Biochemist: How does a small helical protein cover a surface where greasy side chains lie right beside lysine and arginine? Our target is the methylated-DNA--[protein]-cysteine S-methyltransferase from a Calditrichota bacterium, and the design is a 72-residue minibinder.

The target sequence is MAGCTENFWVTECKKQLREYFSGERKQFELPLRPSGTAFQRRVWQLLQTIPCGQTTTYGKIAEELGDKKVVRAVGQANGSNPIAIIIPCHRVIGKNDMLIGYGGGLWRKEWLLRHEGYLLI

The starting binder is DEEEEEEAFILNYLLSKIFGNAKTRKDLERAVEEIYDALAKRFGKEKAKKMLASLAEDIEEIYDIFFEKFDQ

Backbone model:
């Protein structure tokens, strides 16, 4: 209905997704409020700080949380990401640059990392 | 304000349904039904119907943007 308003953030989301897949956008700017435990939300916040084209490890995220002992829980939180791509869980890899764990399948993770320029060859 | 809260709620719920579960057209139809149910519970059935009429095209467009790259 014309008077029942386009949602500004949904319109922005469409625009930003198109820009990301075209290669024009490196960072999403949306009001994300994913539901989860406080720990999960903390992890998902840290994911959003990983620049496009770069990666980090589960262990480094645990260190940033202040507790190296939570590495396994970080992995579980990363795998439970409710908003793939926009919250960049695909940018977290295992030790020795191992591509492990991704809710949409490893081929999607590889595709995204290649698209972002991390996997050049 | 309340309108900004509504728009953010709708965005986040929609994204969780599309990016979390929707893998096919049938999954998308189920997600649309779940979105309606959540809107109706929060805002009432009449407002939810109006919201969904506007959102249905947006949901399909976001789904197509996301899945066109992986439907190879």
């Amino acid at each position: 209905m014309a008077g029942c308003t386009e949602n500004f953030w949904v319109t922005e989301c469409k625009k930003q997704l198109r820009e990301y897949f075209s290669g024009e956008r490196k960072q999403f700017e949306l009001p994300l409020r994913p539901s989860g435990t406080a720990f999960q939300r903390r992890v998902w916040q840290l994911l959003q700080t990983i620049p496009c084209g770069q990666t980090t490890t589960y262990g480094k995220i645990a260190e940033e949380l202040g507790d190296k002992k939570v590495v396994r829980a970080v992995g579980q939180a990363n795998g439970s990401n409710p908003i793939a791509i926009i919250i960049p869980c695909h940018r977290v890899i295992g030790k020795n640059d191992m591509l492990i764990g991704y809710g949409g399948g490893l081929w999607r993770k590889e595709w995204l990392l290649r698209h972002e320029g991390y996997l050049l060859i | 304000d309340e309108e900004e809260e509504e728009e953010a709620f709708i965005l986040n719920y929609l994204l969780s349904k599309i990016f979390g579960n929707a893998k096919t057209r049938k999954d998308l139809e189920r997600a649309v039904e779940e979105i309606y149910d959540a809107l109706a519970k929060r805002f009432g059935k009449e407002k939810a119907k109006k919201m969904l009429a506007s959102l249905a095209e947006d949901i399909e467009e976001i789904y197509d943007i996301f899945f066109e790259k992986f439907d190879q």

Structural biologist: Every structure and every effect on binding here is computed rather than measured. Each candidate is compared with the parent sequence, meaning the best design so far, and all mutations are in the binder.

Biochemist: Which way do L11E, K50R and F70Y together shift affinity?

Structural biologist: In helix 1, L11 rests on target W9, V10, C13 and P31. In helix 3, K50 grazes target C4, and F70 nestles among target I85, W107, R108, W111 and L112. Predicted affinity drops sharply, and no reliable binding position emerges. A charge in leucine's greasy surroundings is a plausible cause.

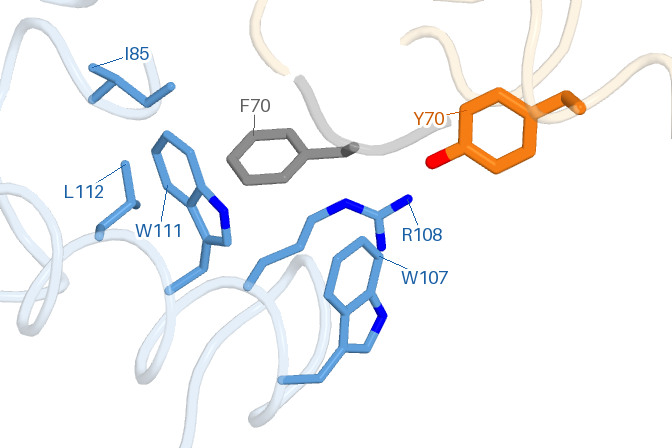
F70Y is overlaid on the parent pose, with the old side chain gray, the new orange, and target I85, W107, R108, W111 and L112 blue. These views use one predicted model apiece and draw its polar contacts as dashes; only those that persist from model to model count as bonds in the text.

Biochemist: Are N12W, F19W and I65D expected to increase affinity?

Structural biologist: N12 hydrogen-bonds to the target backbone at P31 and R33. F19 meets target L17, I83 and A84, while I65 covers target K14, L17, R18 and F21. A large decrease is expected, with the binder's placement uncertain. Lost hydrogen bonds, crowding or a buried charge could each contribute.

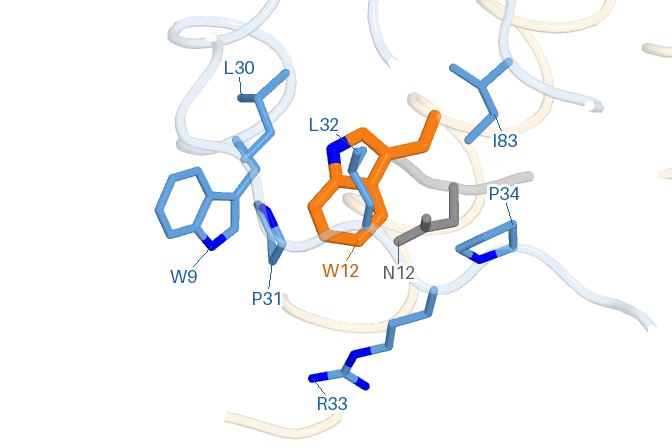
N12W is overlaid on the parent pose near target P31, L32 and R33.

Biochemist: Does A8I enhance affinity over the parent sequence?

Structural biologist: A8, in helix 1, only brushes target W9, P31 and R33. Predicted affinity is enhanced, so A8I is kept. Isoleucine settles against target P31 and R33, probably filling space that alanine leaves open, although I65 slips off target K14.

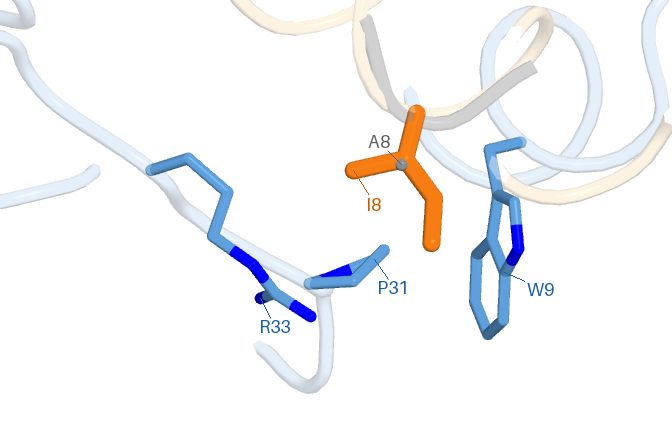
A8I appears beside target W9, P31 and R33.

Biochemist: Do L11A and L55F leave binding better or worse?

Structural biologist: L11 and helix 3's L55 both touch target V10. Modelled binding is worse. Alanine retains only target W9, phenylalanine lies against target E6 and N7, and L15 loses target I86. Rearranged packing may outweigh a new hydrogen bond from D58 to target T11, but this candidate cannot separate the mutations.

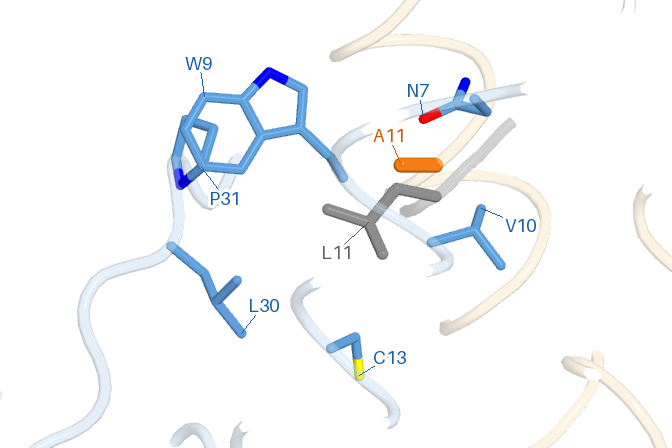
L11A is shown with target W9, V10, C13 and P31.

Biochemist: Do L15Y, D58I and E61P damage binding?

Structural biologist: L15 contacts target C13, I83 and I86, while D58 and E61 form salt bridges with target K14. Predicted binding suffers badly, leaving no dependable pose. Removing the acids, putting proline in a helix and enlarging residue 15 are all plausible causes.

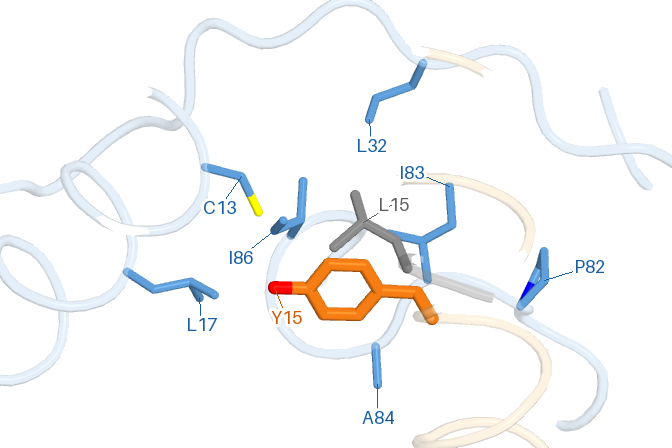
L15Y is overlaid on the parent pose near target C13, I83 and I86.

Biochemist: Up, down or flat for L55P, F66L and F70Y?

Structural biologist: L55 touches target V10, F66 touches target I85, and F70 occupies the pocket by target W107 and W111. Computed binding goes far down. Proline makes no lasting contact, leucine skims target I85, and tyrosine keeps only target I85 and R108. Proline may distort helix 3, and L15 and F19 lose some packing too.

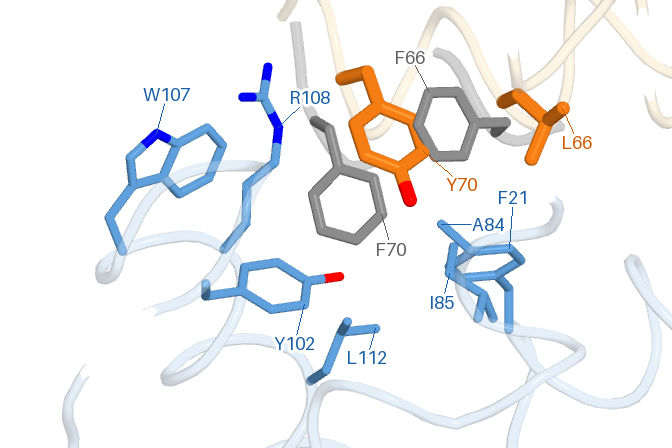
F70Y and F66L appear with target F21, I85, W107 and R108.

Biochemist: In which direction does E4L move affinity?

Structural biologist: E4, early in helix 1, just reaches target W9. Affinity is predicted to be unchanged, and the parent sequence stays. Leucine finds no steady partner, and a new backbone hydrogen bond between G20 and target P82 brings no evident benefit.

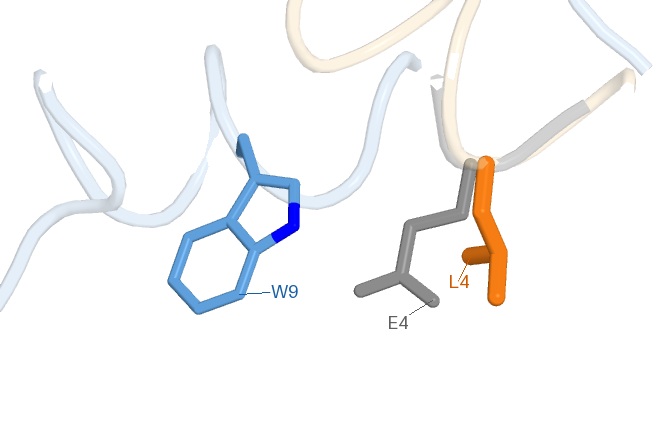
E4L is shown near target W9.

Biochemist: Should we expect an increase from F66V?

Structural biologist: F66 leans on target I85. Yes, an increase in affinity is expected, and F66V is carried forward. Valine contacts target L17 and F21, and I65 regains target K14. The smaller side chain may let helix 3 sit more snugly.

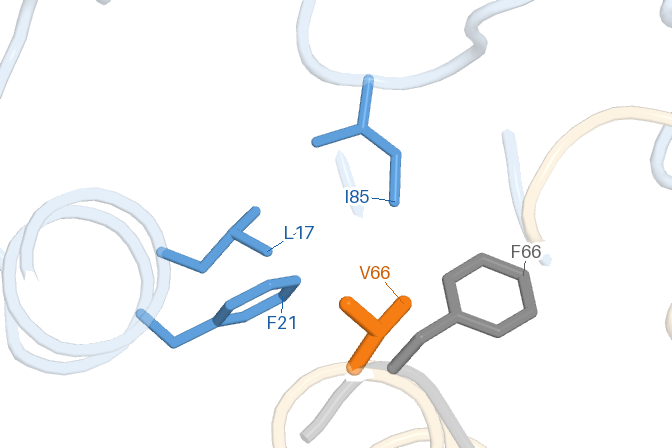
F66V appears among target L17, F21 and I85.

Biochemist: Does the candidate with E7Q, S54Q and K69G show enhanced affinity?

Structural biologist: E7 touches target N7 and bonds to it through its own backbone. S54 hydrogen-bonds to the backbone of target T5, and K69 lies across target F21 and W111. Predicted affinity is enhanced, and all three are kept. Q7 preserves its contacts, while Q54 and G69 hardly reach the target. Hydrogen bonds appear from E4 to target W9 and from F70's backbone to target W111, though V66 loses target L17. Those bonds may help, but no single mutation can take credit.

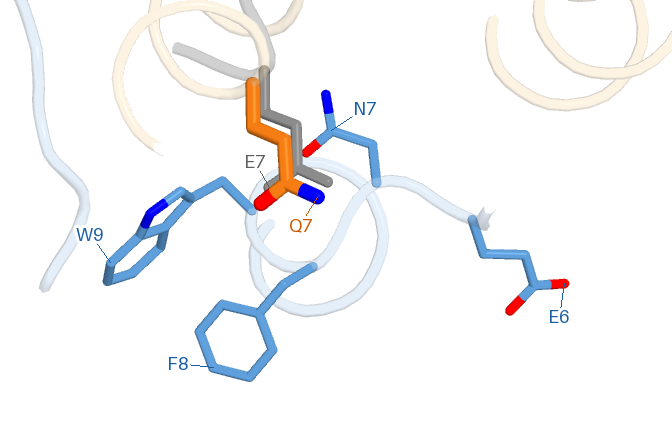
E7Q is shown beside target E6, N7, F8 and W9.

Biochemist: Is binding better or worse with E2P?

Structural biologist: E2 has no regular partner on the target. Modelled binding looks about equal, so E2P is not kept. Proline also stays clear, though binder L14 gains contact with target V10. A helix's first turn generally tolerates proline.

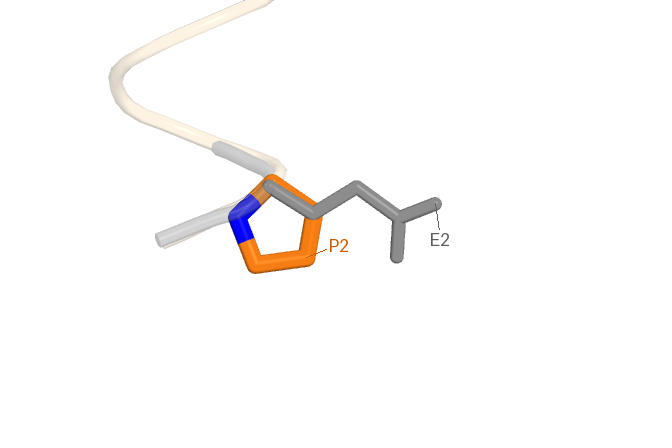
E2P is shown with no target residue close enough to draw.

Biochemist: Is there any damage from L15V, F19Y and V66M?

Structural biologist: L15 touches target C13, I83 and I86, F19 now spans target I83 through I86, and V66 meets target F21. Predicted binding suffers greatly. V15 keeps only target I83, Y19 grazes target A84, and M66 disengages. Thinner hydrophobic packing probably explains it, even though I65 picks up target F21.

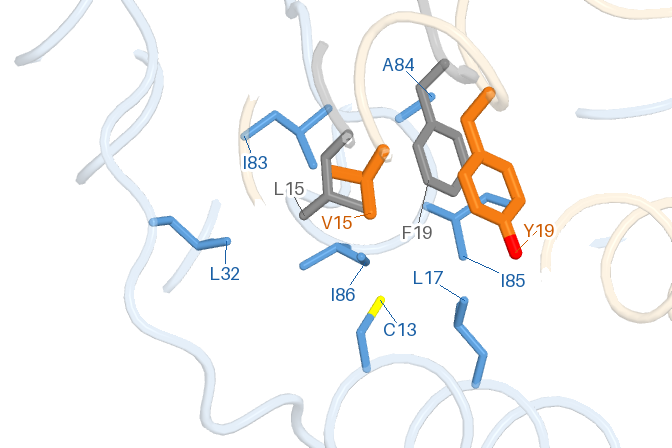
F19Y and L15V appear with target C13, I83, A84 and I86.

Biochemist: Do I8T, F19M and F70A send binding up, down or nowhere?

Structural biologist: I8 sits on target P31 and R33, F19 on the target's I83 loop, and F70 in its pocket. Computed binding goes down. Threonine and methionine preserve most contacts, but alanine scarcely reaches target W107 and W111. The vacated pocket is my suspect, despite added packing by D58, I65 and V66.

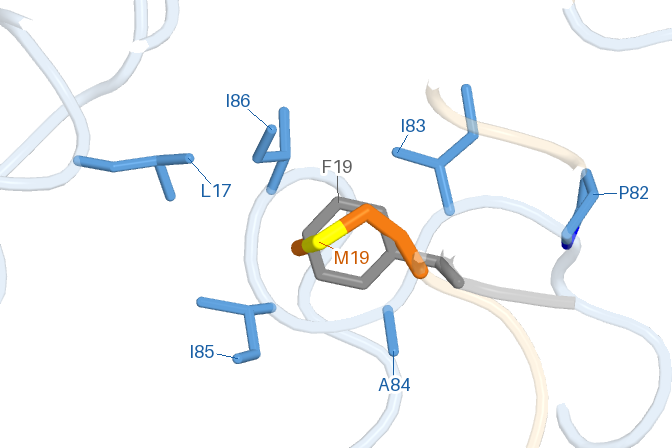
F19M is shown with target I83, A84, I85 and I86.

Biochemist: What shift do you predict for F19I with K23H?

Structural biologist: F19 covers target I83 through I86, whereas K23, in a binder loop, makes no lasting contact. Predicted affinity rises, and both join the parent sequence. Isoleucine touches target L17, A84 and I85, and histidine reaches target G104 and R108. V66 also gains target I85, and Q72 gains target W111. The wider footprint may be the reason, though the mutations' shares are unknown.

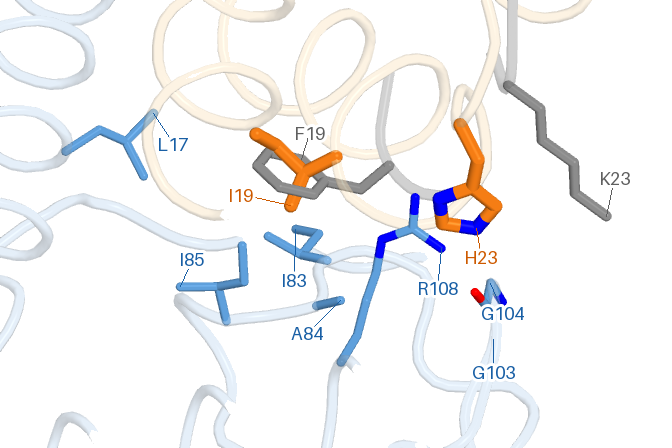
F19I and K23H appear with target L17, A84, I85, G104 and R108.

Biochemist: Is I62E expected to raise affinity?

Structural biologist: I62, in helix 3, lies against target K14. No, a large decrease is expected, and the binder has no trustworthy placement. Glutamate near lysine sounds attractive, but D58 and E61 already pair with that charge. Isoleucine probably covers the lysine's hydrocarbon stem, where an acid would be costly to bury.

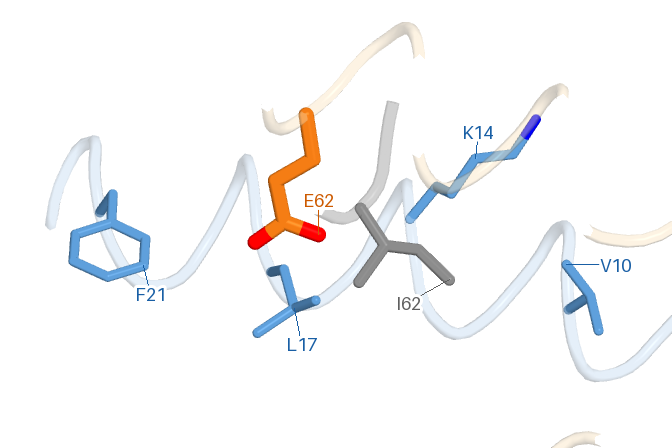
I62E is overlaid on the parent pose near target V10, K14, L17 and F21.

Biochemist: Do I19L, F70Y and D71N enhance affinity?

Structural biologist: I19 meets target L17, A84 and I85, F70 fills its pocket, and D71 has no steady partner. Predicted affinity is comparable, so none is kept. Leucine shifts to target I83 and I86, and N71 stays free. Tyrosine preserves the pocket contacts, adding a backbone hydrogen bond to target W111. This suggests that the earlier losses involving F70Y owe more to the accompanying mutations, although the parent sequence differs.

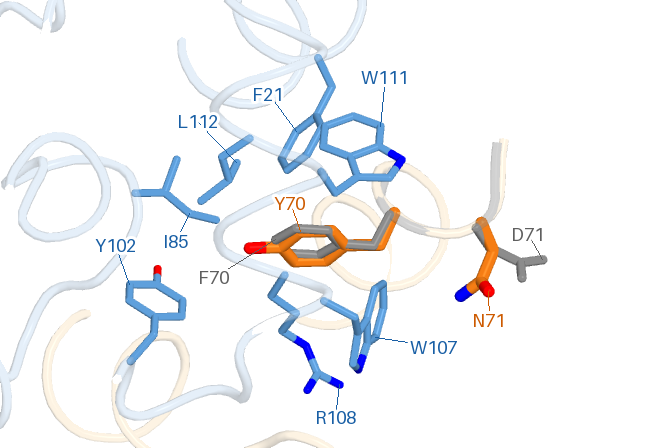
F70Y and D71N are shown with target I85, W107, R108, W111 and L112.

Biochemist: Better or worse with N21Q?

Structural biologist: Binder loop residue N21 brushes target P82. Neither, as modelled binding is about equal, and the parent sequence stands. Glutamine makes no regular contact and Q72 loses target W111, so those contacts seem to matter little.

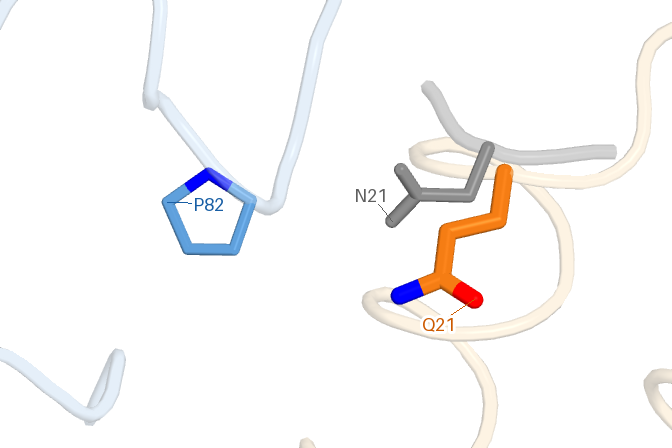
N21Q appears near target P82.

Biochemist: Does L11A on its own damage binding?

Structural biologist: L11 still touches target W9, V10, C13 and P31. Predicted binding is stable, and the mutation is not adopted. Alanine retains target W9 and V10, while I8 gains target W9, perhaps compensating. That casts suspicion on L55F in the earlier pair, though the background has changed.

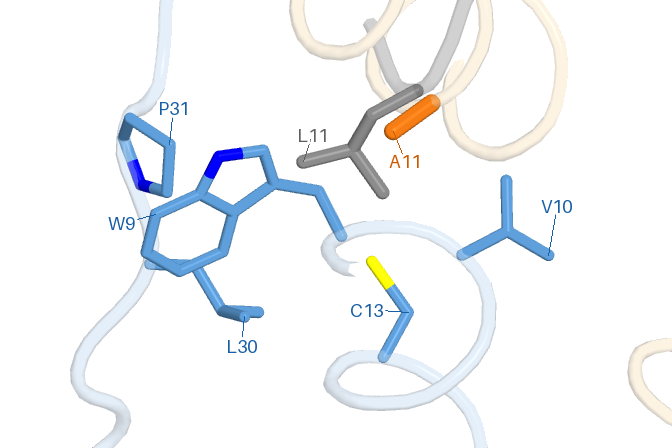
L11A is shown beside target W9, V10, C13 and P31.

Biochemist: Is F67M up, down or flat?

Structural biologist: F67, in helix 3, does not consistently touch the target. Computed binding is flat, so F67 stays. Methionine only skims target R108, probably too lightly to matter.

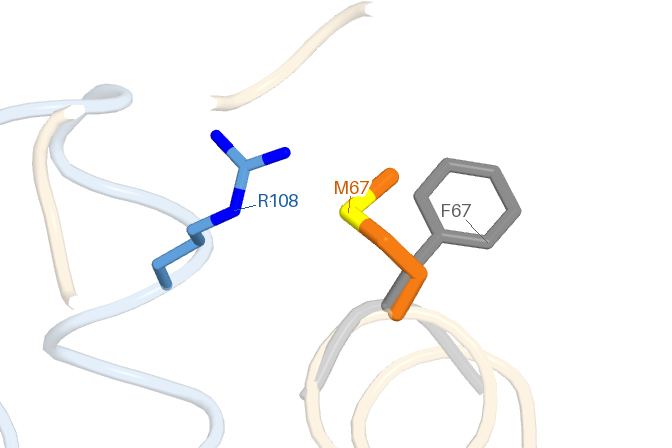
F67M appears near target R108.

Biochemist: Which way does D71N alone shift affinity?

Structural biologist: D71 ends helix 3 without engaging the target. Predicted affinity moves in neither direction, and D71 remains. Asparagine is equally unengaged, so this charge appears unimportant.

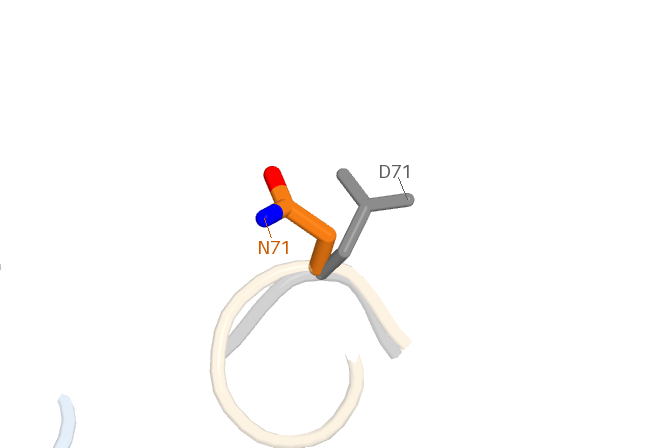
D71N is shown with no target residue in drawing range.

Biochemist: Which design is best overall?

Structural biologist: It carries E7Q, A8I, F19I, K23H, S54Q, F66V and K69G. It is predicted to bind far better than the starting binder, with a confidently modelled interface.

Its sequence is DEEEEEQIFILNYLLSKIIGNAHTRKDLERAVEEIYDALAKRFGKEKAKKMLAQLAEDIEEIYDIVFEGFDQ

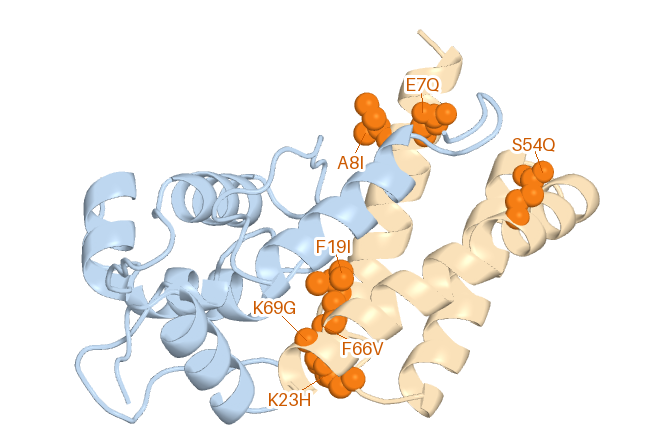
The whole complex shows the target in pale blue, the binder in pale orange, and side chains changed from the start as orange spheres.

Biochemist: So what does this target want from a binder?

Structural biologist: The predictions favor a well-fitted hydrophobic face with polar anchors. On helix 1, that means isoleucine at 8 against target P31 and R33, N12 bonding to their backbone, and L15 and an aliphatic residue at 19 against the target's I83 loop. Position 11 accepts leucine or alanine, and H23 extends the interface to target G104 and R108.

On helix 3, they favor acids at 58 and 61 for target K14, with nonpolar I62 and I65 alongside. They also favor compact valine at 66 and an aromatic ring at 70 beside target W107 and W111.

Avoid glutamate at 62. Acids at 11 or 65, proline within helix 3, tyrosine or tryptophan at 19, and alanine at 70 also look risky, though that evidence comes only from combined mutations. The changes tried at 2, 4, 21, 67 and 71 make little predicted difference.